# Fitting a nanobody to a DUF6894 family protein

The site considered here, on a DUF6894 family protein from Sphingomonas, mixes acidic side chains with hydrophobic ones across helix, strand and loop. A binder has to cover the nonpolar surface while compensating any polar groups that it takes out of water. All structures and outcomes below come from computation, and none has been measured.

Target sequence: MERPPADVFFDAMPRFYIHLENGEGVLEDEVGRDCADEQAARKEAVCAGADIIADELKGGFSSVTVTLVIEDQDHVRLMQVPMTASIT

Starting nanobody: EVQLLESGGGLVQPGGSLRLSCAASGRGFSLYALAWFRQAPGKERELVSEINVVGNIKYADSVKGRFTISRDNSKNTLYLQMNSLKPEDTAVYYCNALRKTDRTEENYWGQGTLVTVSS

Residues are numbered sequentially along each chain, not by an antibody scheme. Initially, the binder's CDR1 loop meets the helix around target I52, CDR2 lies near target D29, and CDR3 follows the strand at target V26. Each mutant is made from the parent sequence, the best binder so far.

## 1. A33T

A33, in CDR1, makes no lasting contact with the target. Against the target, A33T makes for a better predicted binder and is kept. The threonine has no consistent partner either, so the contacts do not explain the gain.

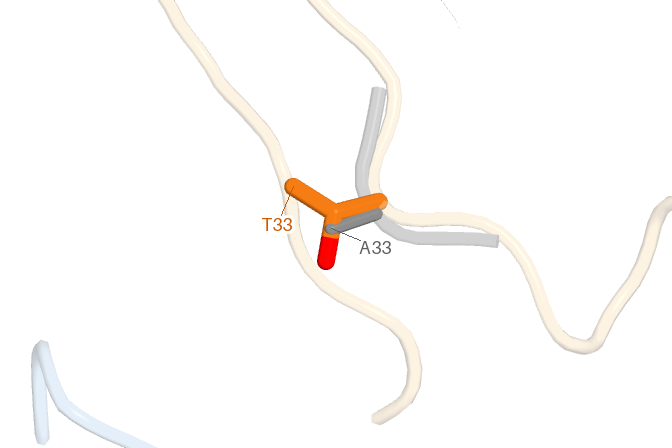
A33T, with the old side chain gray and the new one orange; target residues, blue in other close-ups, are too distant to draw. The close-ups each come from a single predicted structure, whose polar contacts are dashed; the text follows the consensus of the predictions, so the two can differ.

## 2. K58R

K58, in CDR2, only grazes target V31. Put simply, K58R is expected to leave the binder sticking much as before, so lysine stays. Arginine rests against target V31 and forms a salt bridge with target E30, while binder R103 gains a hydrogen bond to the backbone of target G23. The cost of desolvating these groups may cancel the benefit.

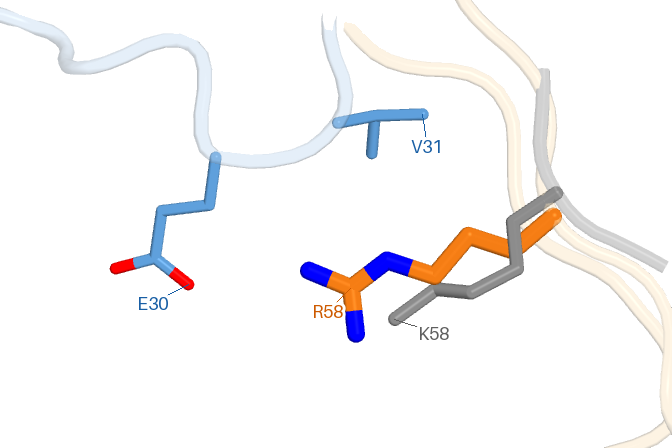
K58R beside target E30 and V31.

## 3. R27W/S30R

In CDR1, R27 touches target F61 and hydrogen-bonds to the backbone of target G59. S30 lies against target I52 and hydrogen-bonds to target D55. The mutant's affinity is estimated to be far lower than that of the parent sequence, and it is discarded.

W27 contacts target E56 and F61, and R30 forms a salt bridge with target D55. These may be poor replacements for the original hydrogen bonds, but neither substitution can be blamed alone.

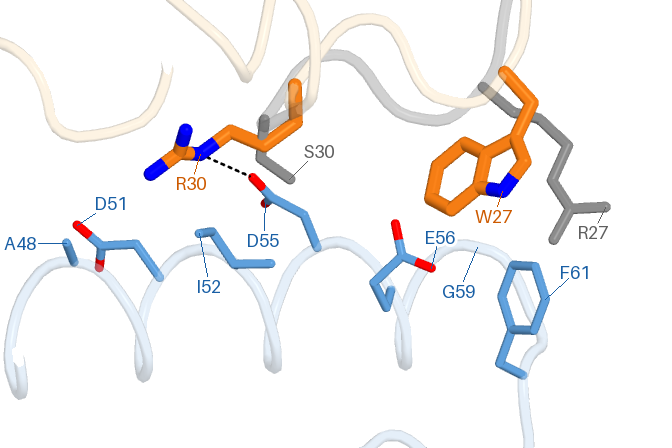
R27W/S30R with target I52, D55, E56, G59 and F61.

## 4. L31V/N52F

L31, in CDR1, lightly touches target L20, N22, L27, I52 and E56, while N52, in CDR2, hydrogen-bonds to target D29. In the model, the pair seems highly unfavorable to binding, and neither is kept.

V31 meets target I52, and F52 meets target V31. Phenylalanine cannot supply the hydrogen bond to target D29, which also loses contact with binder V54. That may contribute, although the two substitutions are not separated here.

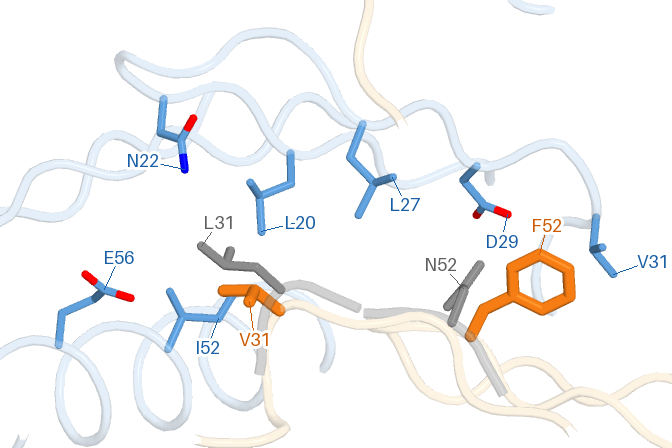
L31V/N52F among target L27, D29, V31 and I52.

## 5. T101G

T101, in CDR3, lies along target G25, V26 and L27. If T101G is introduced, binding is predicted to weaken greatly, so threonine stays. The mutant cannot be placed reliably on the target. Glycine removes the side chain and frees the backbone, and either change could unsettle the loop.

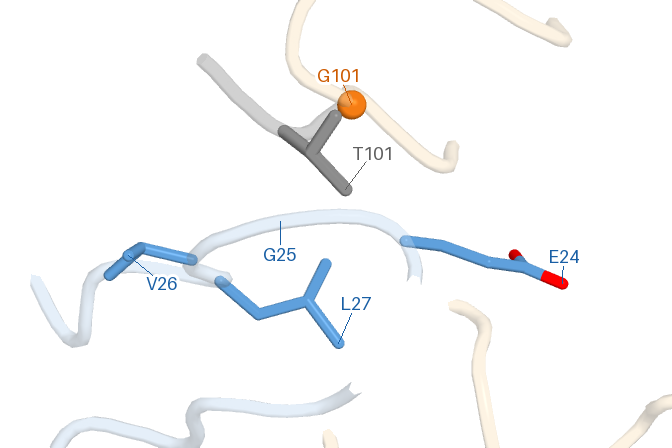
T101G, laid onto the earlier design's pose, with target E24, G25, V26 and L27.

## 6. L31I/K100L

L31 sits loosely near target L27 and I52, and K100, in CDR3, brushes target V26 and L27. By prediction, the mutant should bind far less avidly than the parent sequence, which is retained. Its position on the target is too uncertain to reveal new contacts, and either substitution could be responsible.

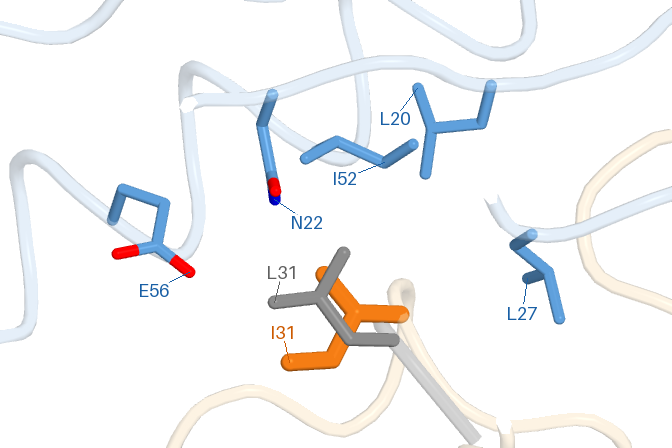
L31I with target L20, N22, L27, I52 and E56.

## 7. L31V

Now L31, with its light contacts around target I52, is changed alone. L31V makes for a much worse binder in the calculation and is dropped. No dependable binding arrangement emerges. Valine is shorter than leucine and branches closer to the backbone, so it may reach less well or alter the shape of CDR1. This substitution could be enough to account for the loss with L31V/N52F.

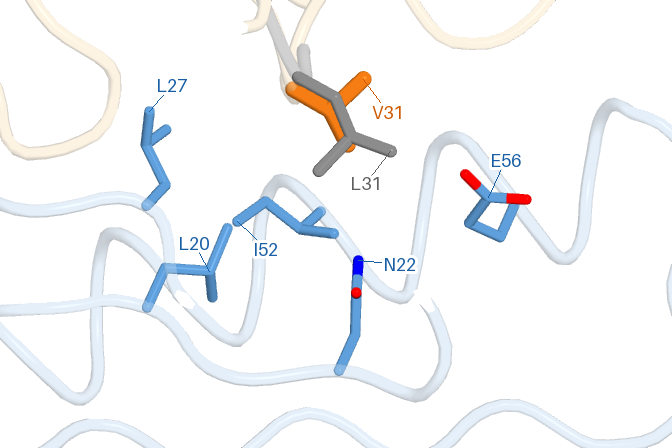
L31V with target L20, N22, L27, I52 and E56.

## 8. R99V

R99, in CDR3, forms a salt bridge with target E24. Put simply, R99V is predicted to make the binder stick less tightly, and it is not adopted. Valine finds no regular partner, and binder D102 loses a hydrogen bond to the backbone of target V26. A short nonpolar side chain probably cannot reach the target from here.

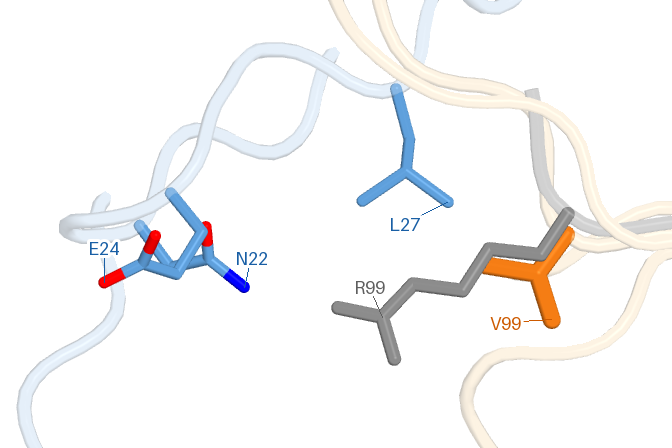
R99V near target N22, E24 and L27.

## 9. R99Y

The same arginine, paired with target E24, now becomes tyrosine. Affinity is estimated to be higher than that of the parent sequence, and R99Y is carried forward.

Tyrosine hydrogen-bonds to target E24 and leans on target L27. Binder K58 also settles against target V31, but it does so with R99V too. Together, the two mutants suggest that position 99 needs reach and a polar tip more than a charge, with the ring adding useful nonpolar contact.

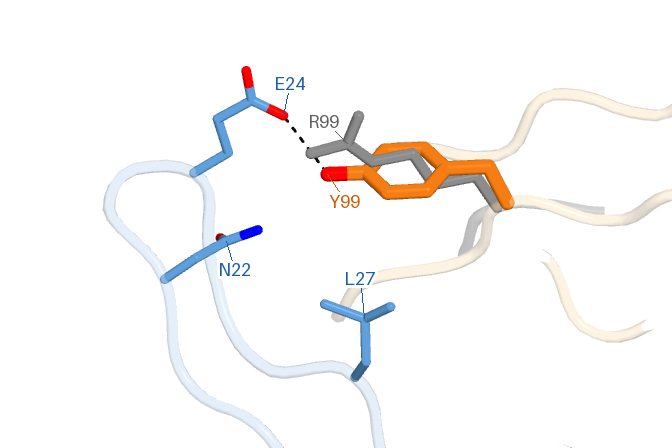
R99Y near target N22, E24 and L27.

## 10. D102Y

D102, in CDR3, hydrogen-bonds to the backbone of target V26 through both its main chain and its side chain. Placed in the parent sequence, D102Y seems unfavorable to modelled binding, so aspartate stays. Tyrosine merely skims target E28, and both bonds disappear, which probably loosens CDR3 from the strand.

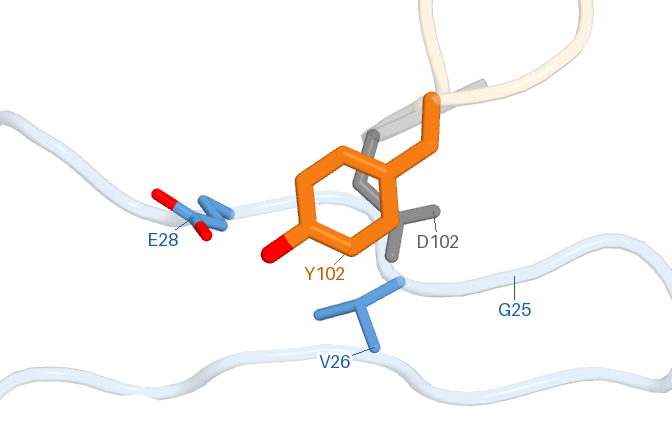
D102Y with target G25, V26 and E28.

## 11. N56S/N107S

N56, in CDR2, hydrogen-bonds to target D29 and R33 and covers target V31 through R33. N107, in CDR3, has no persistent target contact. If both become serine, binding is predicted to improve, and this mutant becomes the parent sequence.

S56 keeps the bond to target D29, releases target R33 and bonds to the backbone of target G32, while S107 remains unengaged. The smaller residue at 56 may fit this target loop better, but its contribution is not isolated.

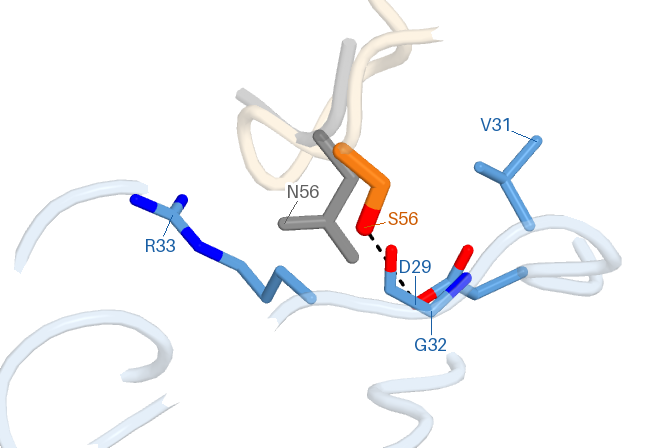
N56S with target D29, V31, G32 and R33.

## 12. S56R

S56 nestles against target V31 and G32 and bonds to target D29 and the G32 backbone. The S56R mutant is expected to bind much less avidly than the parent sequence and is discarded. The nanobody docks differently, with R56 bonding to the backbone of target D55 and G59. Arginine is probably too large for the original space, despite the acidic partner there.

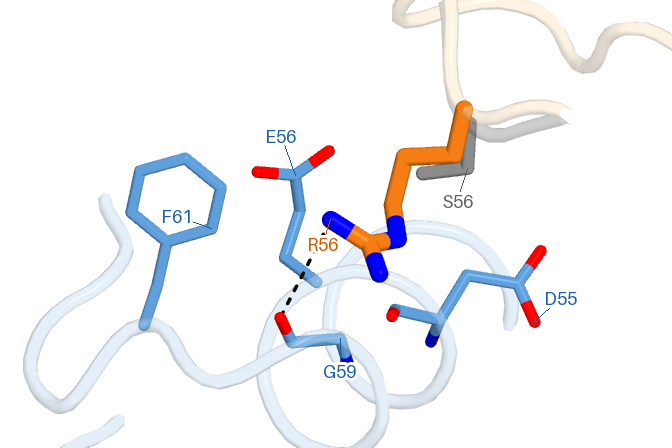
S56R, with the old binder laid onto the new pose, near target D55, E56, G59 and F61.

## 13. F29L

F29, in CDR1, makes only glancing contact with target D55. F29L leaves predicted binding essentially unchanged, so phenylalanine stays. Leucine touches the same residue just as lightly, and binder K58 parts from target V31 without evident cost. Both contacts appear peripheral.

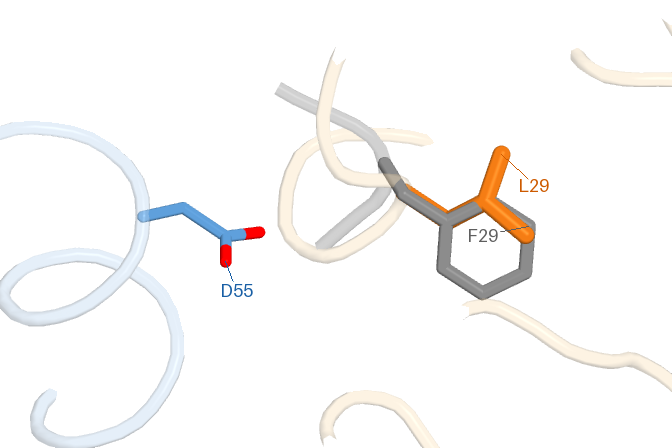
F29L beside target D55.

## 14. L31M/V54I

In the current parent sequence, L31 rests on target I52, and V54, in CDR2, fits against target I18, D29 and A48. Put simply, the pair makes the modelled binder stick less tightly, and it is set aside.

M31 reaches target L27 as well as I52. I54 keeps target I18 and a backbone bond to target R33 but loses target D29 and A48. Its extra carbon may spoil a close fit, although methionine could also be responsible.

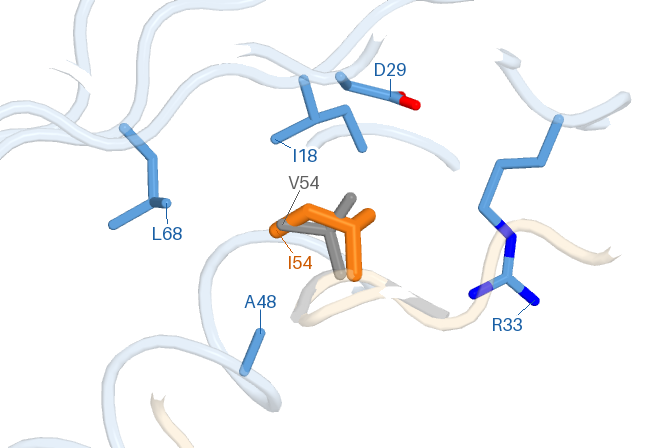
V54I with target I18, D29, R33, A48 and L68.

## 15. R103T

R103, in CDR3, is just within reach of target E24. The mutant's affinity is estimated to be close to that of the parent sequence, which stands. Threonine hydrogen-bonds to the backbone of target E24, perhaps only replacing an equally good bond to water.

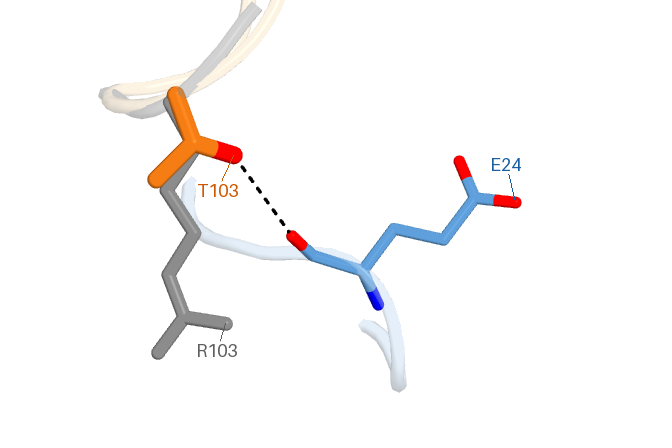
R103T beside target E24.

## 16. S56P

S56, the hydrogen-bond partner of target D29 and G32, now becomes proline. This substitution seems strongly unfavorable to predicted binding, and serine stays.

Proline contacts target V31, G32 and R33 but cannot donate a hydrogen bond. Binder N52 also loses its bond to target D29, and framework N73 its bond to target D51. New contacts, including binder V53 against target L27, apparently fail to compensate.

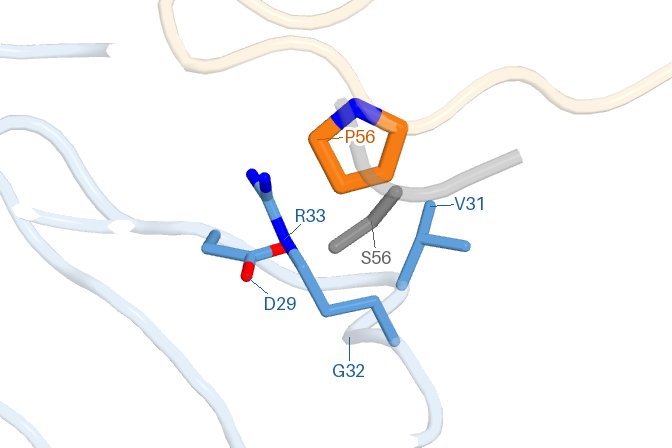
S56P with target D29, V31, G32 and R33.

## What the target wants from a binder

The best design carries A33T/N56S/R99Y/N107S. It is predicted to bind far better than the starting nanobody, through a confidently modelled interface.

Final sequence: EVQLLESGGGLVQPGGSLRLSCAASGRGFSLYTLAWFRQAPGKERELVSEINVVGSIKYADSVKGRFTISRDNSKNTLYLQMNSLKPEDTAVYYCNALYKTDRTEESYWGQGTLVTVSS

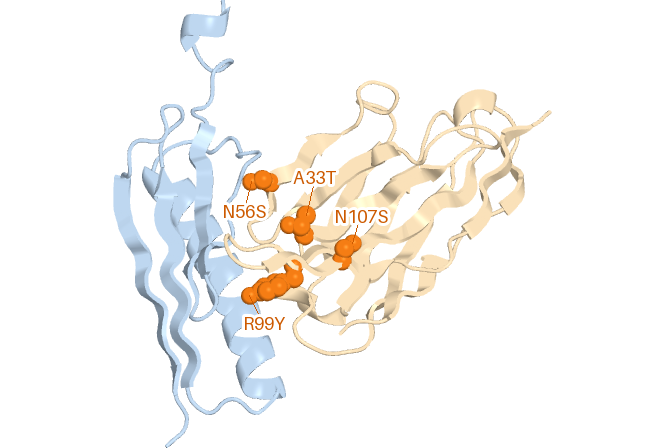
The final complex, with the target pale blue, the binder pale orange and side chains that differ from the start as orange spheres.

Along the target strand, the predictions favor a CDR3 with T101 lying close and D102 bonded to the backbone of target V26. Position 99 does best with tyrosine, which covers target L27 and, in the final model, bonds to target N22 and E24.

Around target D29, they favor compact hydrogen-bond donors at binder positions 52 and 56, with valine at 54. At the target helix, they favor binder L31 against target I52, supported by binder S30 and N73 bonding to target D55 and D51, respectively. The preferences at 30, 52 and 54 rest on double mutants, and 73 is untested. Threonine at binder position 33 helps for reasons the contacts do not reveal.

The substitutions to avoid, as predicted, are valine at 31 or 99, arginine or proline at 56, glycine at 101 and tyrosine at 102. Extra polar contacts from 58 or 103 bring no clear computed gain.